Researcher: The target is an SRPBCC family protein from Enterobacterales, possibly just one domain of it, and the site mixes greasy loops with a helix bearing charged side chains. How does a nanobody cover the grease without stranding the charges?

The target sequence is MESTVASLVIQRDIEEVWAIIEKFHALSTWHPAVVSSEFEEGYTEDVVGAVRRVILGSGACGTEKLIRKDSEAYVLTYSFETAPLPVENYLSTIQLLPTRNPGNTHVVWSASFDCKPDLCSEMRRVLENDVYLAGIKALQTATV

The starting nanobody is EVQLVESGGGLVQAGGSLRLSCVASGITIRGGFLAWYRQPPGNERDWVATIWGRSIGYADSVKGRFTVSRDNAKNTLYLQMNSLEPEDTATYYCWDFKGDIWGQGTLVTVSS

The two are predicted to dock like this:
């Protein structure tokens, strides 16, 4: 069992940030690595159990399932149905936290997963930098 | 049928350079998670480098000396190896995660 996390304080109101990320299917509207995201066939709402199909700029494809969405706690948790990289049992959470400055948001994006022992450091690096930190930075200026 | 074929190995003196190729068929390498591994004689297979989209990672032992790249039009993954050392002597393999497929390998021998 591996775990990883990226976090950053961004200069954006927590309700604006939540309004963006709670639209689970609409990942491509804000995440710079994502070219296309949409509900998988058979899903029409961003509720627990929904599956999104995600296509990255590289052409990589995966499907992800919404596990938890808590608007009072500002928590969104998802898993992979079809993984785009060599991790198993992937479970990831975005949590928003207030800061002393009410115009800022502390964004924490974390995951737990399994990997081949010789790839685990690389999987942590890829997820932290190219997925989580890149996405968190983009939330600062994303359109609502 | 998915197949990976490595080439470009050979004998080179320490300090020299080689460029390895891994040609894929039956899959497209664009968007895939691919890796280079190497197996020194009599030893286990060791991770060398990965490429996934624009994300590229290297083992500490090769960082700064080796460069991974790909040519999507030729469906080919490359490993440029510079400043080669005798401990780089190994059979080099490419690996595709999605298909869980290895190539047959290409031998690199670095003499002092």
């Amino acid at each position: 069992m591996e775990s990883t996390v990226a976090s950053l304080v961004i200069q954006r109101d927590i309700e604006e940030v939540w309004a963006i990320i709670e639209k689970f299917h609409a990942l491509s509207t804000w995440h710079p690595a994502v070219v296309s995201s949409e509900f998988e066939e058979g899903y029409t709402e961003d509720v627990v159990g929904a599956v999104r199909r995600v296509i990255l700029g590289s052409g990589a494809c995966g499907t992800e399932k919404l596990i938890r969405k808590d608007s009072e706690a500002y928590v969104l948790t998802y898993s992979f149905e079809t993984a785009p990289l060599p991790v198993e049992n992937y479970l990831s959470t975005i949590q928003l936290l207030p800061t002393r400055n009410p115009g800022n948001t502390h964004v924490v994006w974390s995951a737990s997963f399994d990997c081949k022992p010789d790839l685990c450091s690389e999987m942590r690096r890829v997820l932290e930098n190219d997925v989580y930190l890149a996405g968190i930075k983009a939330l600062q200026t994303a359109t609502v | 049928e998915v197949q990976l074929v490595e080439s470009g190995g050979g004998l080179v003196q320490a300090g020299g350079s080689l460029r390895l190729s891994c040609v894929a068929s039956g899959i497209t390498i664009r968007g895939g998670f691919l890796a280079w591994y190497r197996q020194p004689p009599g030893n286990e297979r060791d991770w060398v480098a990965t490429i996934w989209g624009r994300s590229i990672g290297y083992a500490d032992s090769v960082k700064g000396r080796f460069t991974v790249s790909r040519d999507n039009a030729k469906n080919t993954l490359y490993l440029q190896m510079n400043s080669l050392e005798p401990e780089d002597t190994a059979t080099y393999y490419c690996w595709d995660f999605k298909g869980d497929i290895w190539g047959q390998g290409t031998l690199v021998t670095v003499s002092s």

Modeller: All structures and binding effects here come from computation, not experiment. Numbering is sequential along each chain, not by an antibody scheme.

Researcher: The first round puts glycine in place of Arg30 and asparagine in place of Gly57 in the binder. Arg30 grazes target residues 57 to 59, and binder Gly57 hydrogen-bonds through its backbone to target Glu122. What is predicted for complex formation?

Modeller: It is predicted to be disfavoured, with no reliable pose. Either mutation could be responsible, so the starting design stays.

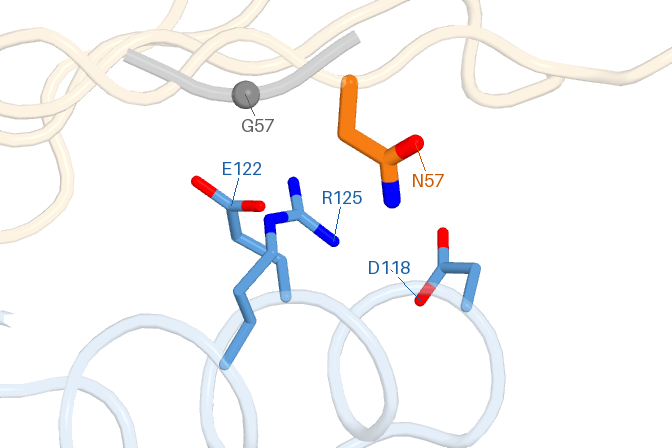
Asparagine in place of binder Gly57 near target Asp118, Glu122 and Arg125, with the old side chain gray, the new orange and the target blue. Throughout, dashed lines are the polar contacts of just the one model drawn; the text goes by what most predictions agree on, which may be fewer bonds.

Researcher: Say whether asparagine in place of Gly53, a CDR2 residue that brushes target Ser58, raises binding.

Modeller: It does, greatly, in the prediction, and becomes the best design so far. Asn53 packs against target Leu56 and Ser58 and hydrogen-bonds to Ser58's backbone and side chain. Anchoring that loop apparently outweighs losing the bonds from binder Thr50 and Gly57 to target Glu122.

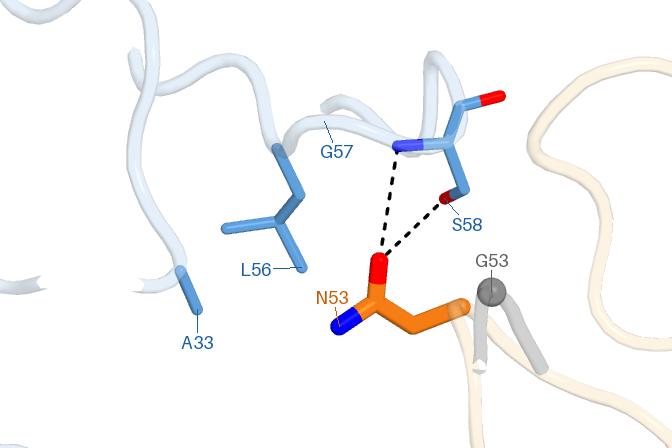
Asparagine in place of Gly53, near target Leu56, Gly57 and Ser58.

Researcher: In CDR3, Phe97 lies against target Pro84, Leu85 and Pro86. Is the variant with aspartate in place of Phe97 a stronger binder?

Modeller: No, it is predicted to be far weaker, with no trustworthy pose. A small charged group probably covers this greasy loop poorly.

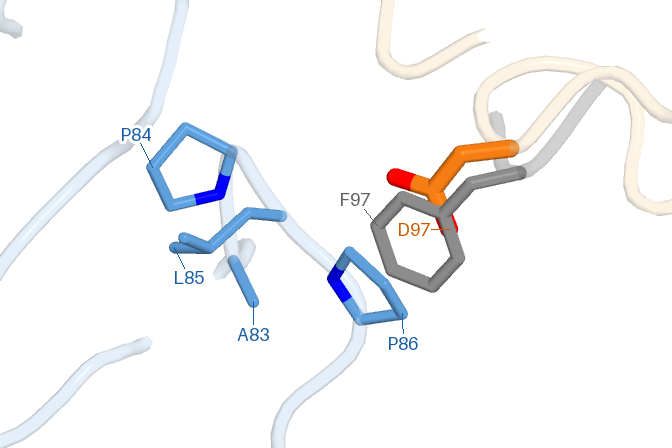
Aspartate in place of Phe97, overlaid on the earlier pose, near target Pro84, Leu85 and Pro86.

Researcher: Take tyrosine in place of Phe33 with arginine in place of Trp52. Phe33 contacts target Leu85, Pro86 and Met123. Trp52 nestles among target Leu56, Ala60, Pro84, Leu85, Val126 and Val131, hydrogen-bonding to Pro84's backbone. Would you expect a looser hold?

Modeller: Yes, the modelled hold loosens sharply and the pose is uncertain. Both mutations bring polarity into nonpolar surroundings, though their shares can't be separated.

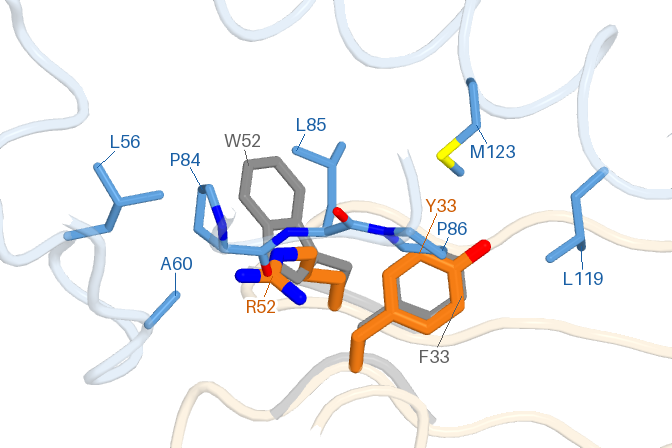
Arginine in place of Trp52 and tyrosine in place of Phe33, overlaid on the earlier pose, near target Leu56, Leu85, Pro86 and Met123.

Researcher: Is binding better with isoleucine in place of Phe97, the ring on the target's proline loop, or not?

Modeller: Not. It is predicted to be much worse, without a dependable pose. Greasiness alone seems insufficient; a flat ring probably fits against prolines better than a branched chain.

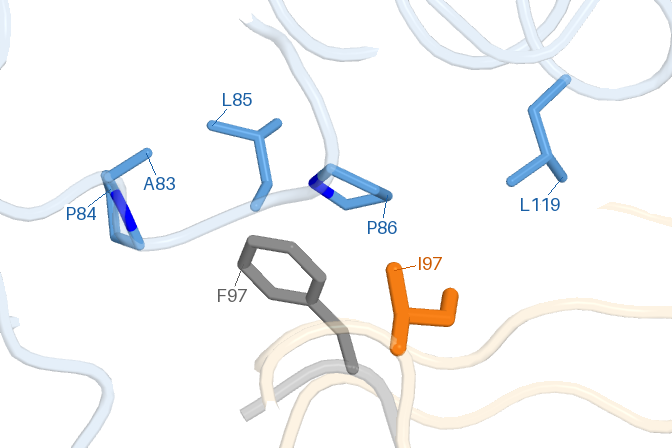
Isoleucine in place of Phe97, overlaid on the earlier pose, near target Pro84, Leu85 and Pro86.

Researcher: Now asparagine in place of Gly31 and threonine in place of Ser55. Gly31 shares a backbone hydrogen bond with target Ser58, while Ser55 bonds to target Arg125 and Asp130. How should complex formation respond?

Modeller: It is predicted to be strongly disfavoured, and no convincing pose emerges. Either larger side chain might disturb those bonds. The Asn53 design remains the best so far.

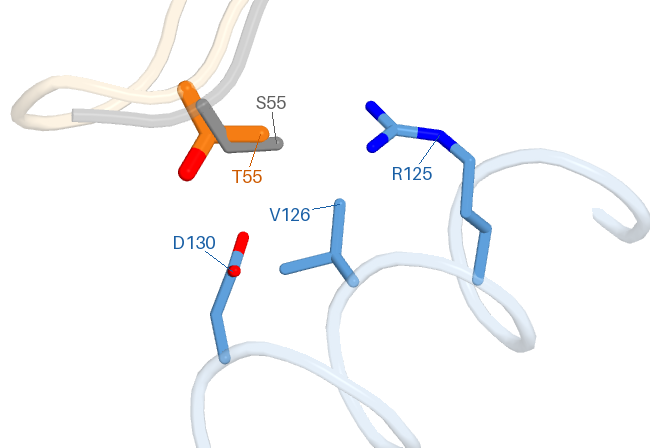
Threonine in place of Ser55, overlaid on the earlier pose, near target Arg125, Val126 and Asp130.

Researcher: Thr50 now only skims target Leu119 and Glu122, and Phe97 rests on the proline loop. Do phenylalanine in place of Thr50 and tyrosine in place of Phe97 raise binding?

Modeller: They do, by prediction, and both carry forward. Phe50 packs against target Glu122, Met123 and Val126, while Tyr97 keeps the loop contacts. Binder Ser55 gains contact with target Val126 but loses its bond to Arg125, and binder Tyr37 lets go of target Asp118. Better helix coverage may compensate, but this round can't divide the credit.

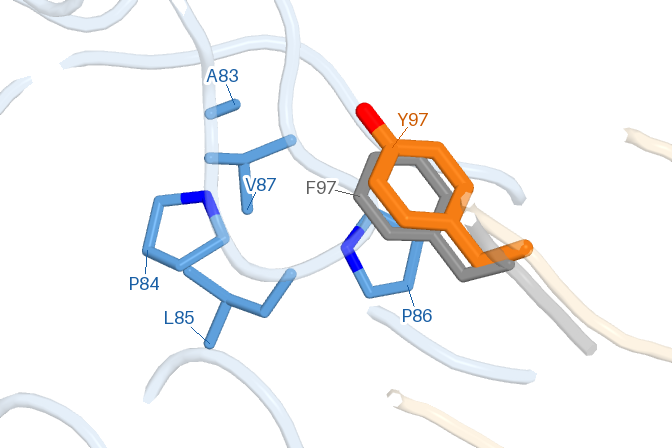
Tyrosine in place of Phe97, near target Pro84, Leu85 and Pro86.

Researcher: Is the variant with serine in place of Gly31, the CDR1 residue backbone-bonded to target Ser58, a stronger binder?

Modeller: Yes, it is computed to be stronger, and is now the best design so far. Ser31 touches target Gly59, while binder Arg30 gains hydrogen bonds to target Gly57 and Ser58. Serine, being less flexible than glycine, may help position its neighbour.

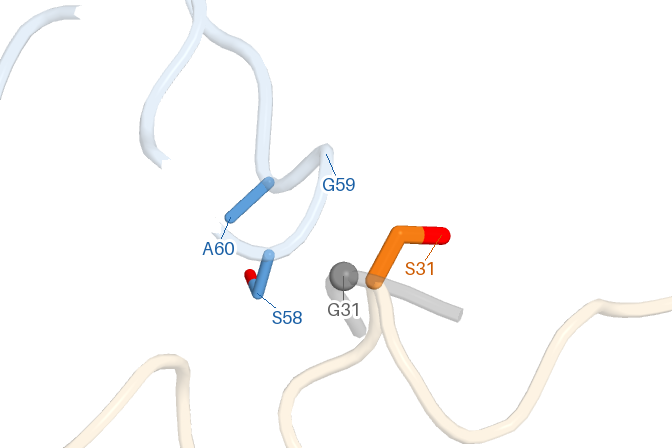
Serine in place of Gly31, near target Ser58, Gly59 and Ala60.

Researcher: Ser55 touches target Val126 and bonds to Asp130, while Tyr58 hardly reaches target Glu122. Would glycine in place of Ser55 with leucine in place of Tyr58 loosen the hold?

Modeller: Yes, the predicted hold loosens greatly, leaving no credible pose. Glycine has no hydroxyl to offer the target's Asp130, though the leucine may also contribute.

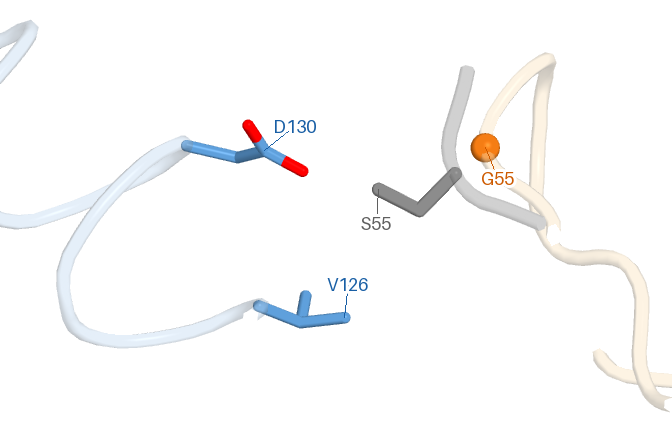
Glycine in place of Ser55, overlaid on the earlier pose, near target Val126 and Asp130.

Researcher: Tyr97 now packs against target Leu85 and Pro86 and bonds to Leu85's backbone. Is binding better with aspartate in place of Tyr97?

Modeller: No, it is predicted to be worse. Asp97 keeps only the Pro86 contact, and binder Trp52 loses target Ala60, though binder Tyr37 picks up target Lys116. The lost ring and hydrogen bond are the likely cost.

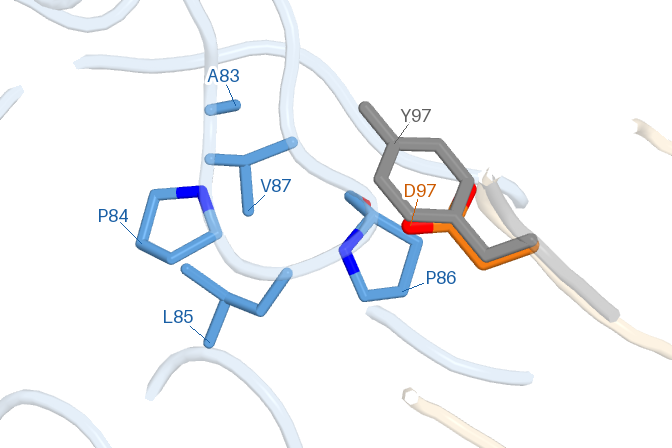
Aspartate in place of Tyr97, near target Pro84, Leu85 and Pro86.

Researcher: Predict how phenylalanine in place of Tyr58, which has just a glancing contact with target Glu122, affects complex formation.

Modeller: It is predicted to be essentially unaffected. Phe58 is equally peripheral, so the hydroxyl seems to matter little. Tyr58 stays.

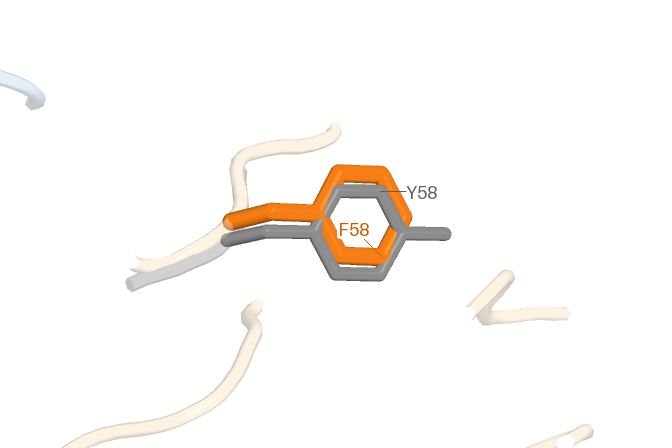
Phenylalanine in place of Tyr58, with no target residue close enough to draw.

Researcher: Say whether isoleucine in place of Tyr97, the partner of target Leu85 and Pro86, raises binding.

Modeller: It doesn't; predicted binding falls steeply and the pose is unreliable. Here isoleucine fares even worse than aspartate, again suggesting that the loop needs a ring rather than mere hydrophobicity.

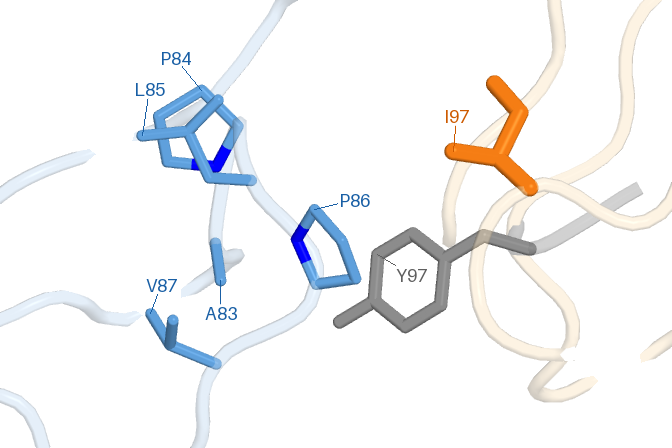
Isoleucine in place of Tyr97, near target Pro84, Leu85 and Pro86.

Researcher: Phe33 bridges target Leu85, Pro86 and Met123. Does methionine in place of Phe33 make a stronger binder?

Modeller: No, a far weaker one is predicted, with no settled pose. A flexible chain probably can't fill the space between loop and helix as a rigid ring does.

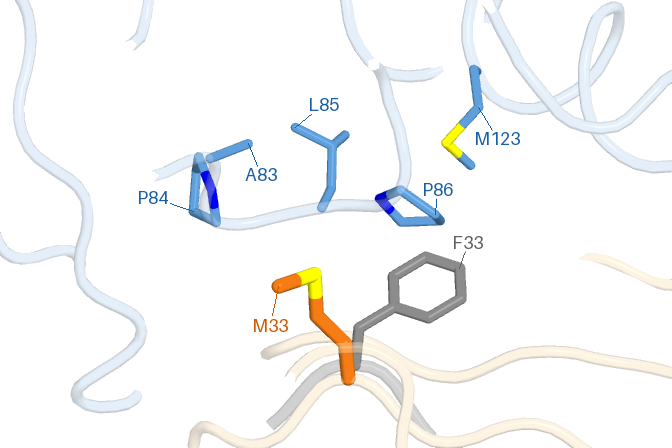
Methionine in place of Phe33, overlaid on the earlier pose, near target Leu85, Pro86 and Met123.

Researcher: Would you expect tyrosine in place of Ser31, which sits against target Gly59, to loosen the hold?

Modeller: No, the modelled hold is about unchanged. Tyr31 also touches Gly59, while binder Arg30 loses its bond to target Gly57. There seems to be room for bulk but no reward, so Ser31 stays.

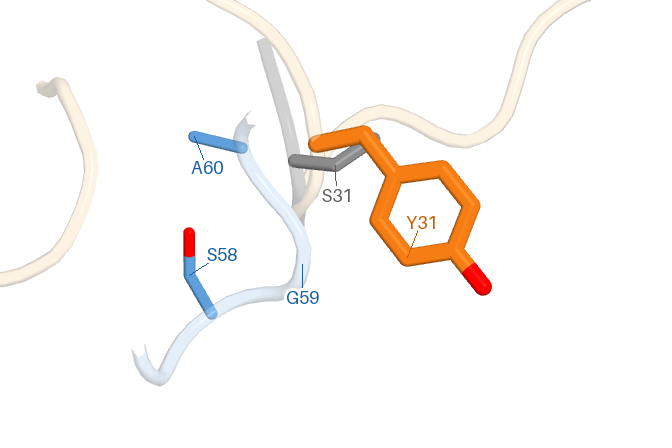
Tyrosine in place of Ser31, near target Ser58, Gly59 and Ala60.

Researcher: Trp52 contacts target Leu56, Ala60, Pro84, Leu85 and Val126, and bonds to Pro84's backbone. Is binding better with valine in place of Trp52, or not?

Modeller: Not. It is predicted to be far worse, and the pose is in doubt. Valine presumably leaves much of the pocket empty, and its side chain can't donate that hydrogen bond.

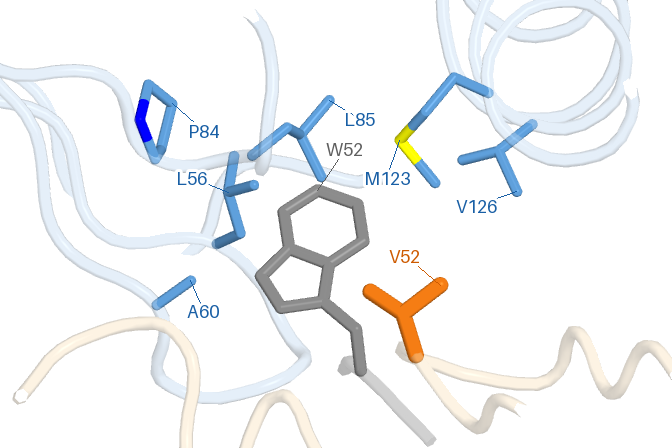
Valine in place of Trp52, overlaid on the earlier pose, near target Leu56, Pro84, Leu85 and Val126.

Researcher: Consider tyrosine in place of Phe50 with serine in place of binder Gly57. Phe50 covers target Glu122, Met123 and Val126, and Gly57 lightly touches target Glu122 and Arg125. What happens to complex formation?

Modeller: It is predicted to be heavily disfavoured, with no reliable pose. A buried hydroxyl at 50 or crowding at 57 could each explain it.

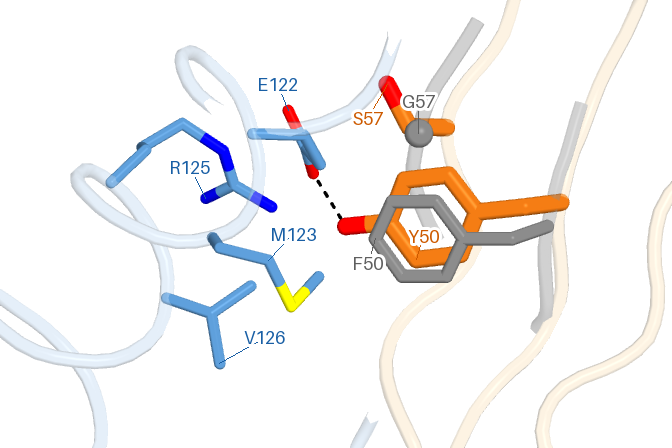
Tyrosine in place of Phe50 and serine in place of binder Gly57, overlaid on the earlier pose, near target Glu122, Met123, Arg125 and Val126.

Researcher: Does threonine in place of Phe50, the ring on that same stretch of target helix, raise binding?

Modeller: It doesn't; it lowers predicted binding. Thr50 only skims target Leu119 and Glu122. Binder Tyr37 and Ser55 regain their bonds to target Asp118 and Arg125, but binder Arg30, Trp47 and Trp52 each lose a contact. This reversal isolates a benefit of Phe50, probably its packing.

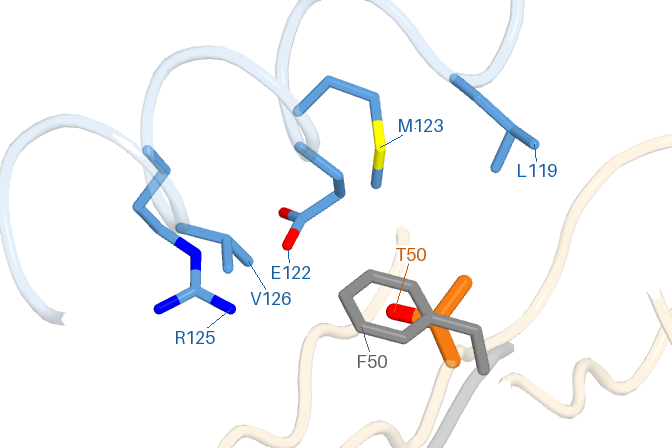
Threonine in place of Phe50, near target Leu119, Glu122, Met123 and Val126.

Researcher: Combine threonine in place of Phe50, on the target helix, with asparagine in place of Ser31, beside target Gly59. Is that a stronger binder?

Modeller: No, it is predicted to be much weaker. Asn31 still touches Gly59, and binder Thr50 and Gly57 bond to target Glu122; other contacts shift much as with threonine alone. The steeper drop suggests Asn31 adds a penalty, which the contacts don't explain.

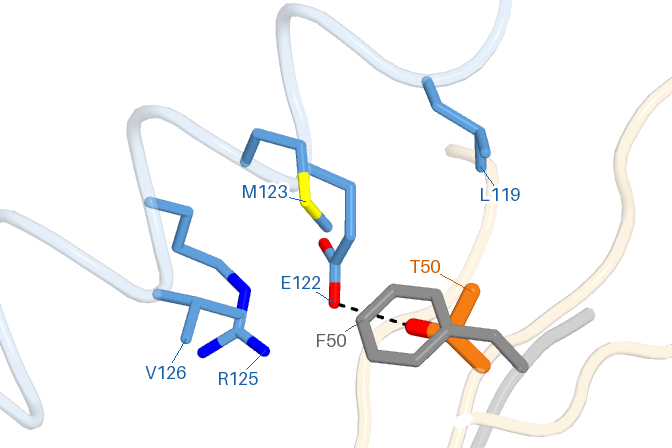
Threonine in place of Phe50, near target Glu122, Met123, Arg125 and Val126.

Researcher: Which design is best overall?

Modeller: The one carrying Ser31, Phe50, Asn53 and Tyr97, predicted to bind far better than the start, with a confidently modelled interface.

Its sequence is EVQLVESGGGLVQAGGSLRLSCVASGITIRSGFLAWYRQPPGNERDWVAFIWNRSIGYADSVKGRFTVSRDNAKNTLYLQMNSLEPEDTATYYCWDYKGDIWGQGTLVTVSS

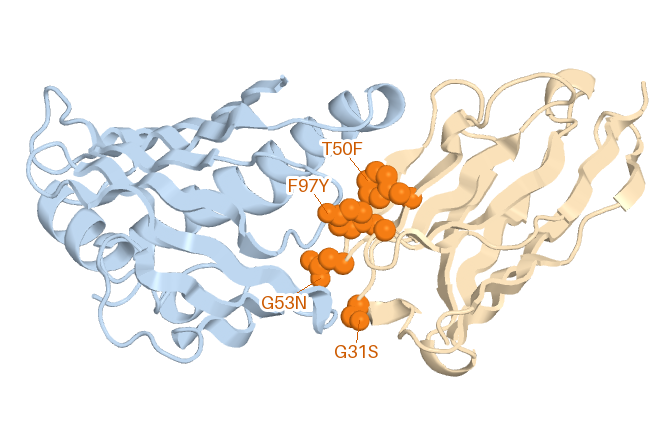
The whole final complex, target pale blue and binder pale orange, with side chains that differ from the start as orange spheres.

Researcher: So what does this target want from a binder?

Modeller: The predictions favour an aromatic core: Trp52 in the target's nonpolar pocket, Phe33 between loop and helix, Phe50 on the helix, and tyrosine or phenylalanine at 97 against the proline loop. Around it they favour Asn53 bonding to target Ser58, and Ser31 beside an Arg30 that grips the same loop. Binder Ser55, bonded to target Asp130, and binder Gly57 look worth keeping, though both change only in paired mutations. Avoid aliphatic replacements at 33, 52 and 97, aspartate at 97, probably asparagine at 31, and trading the ring at 50 for extra hydrogen bonds to the helix.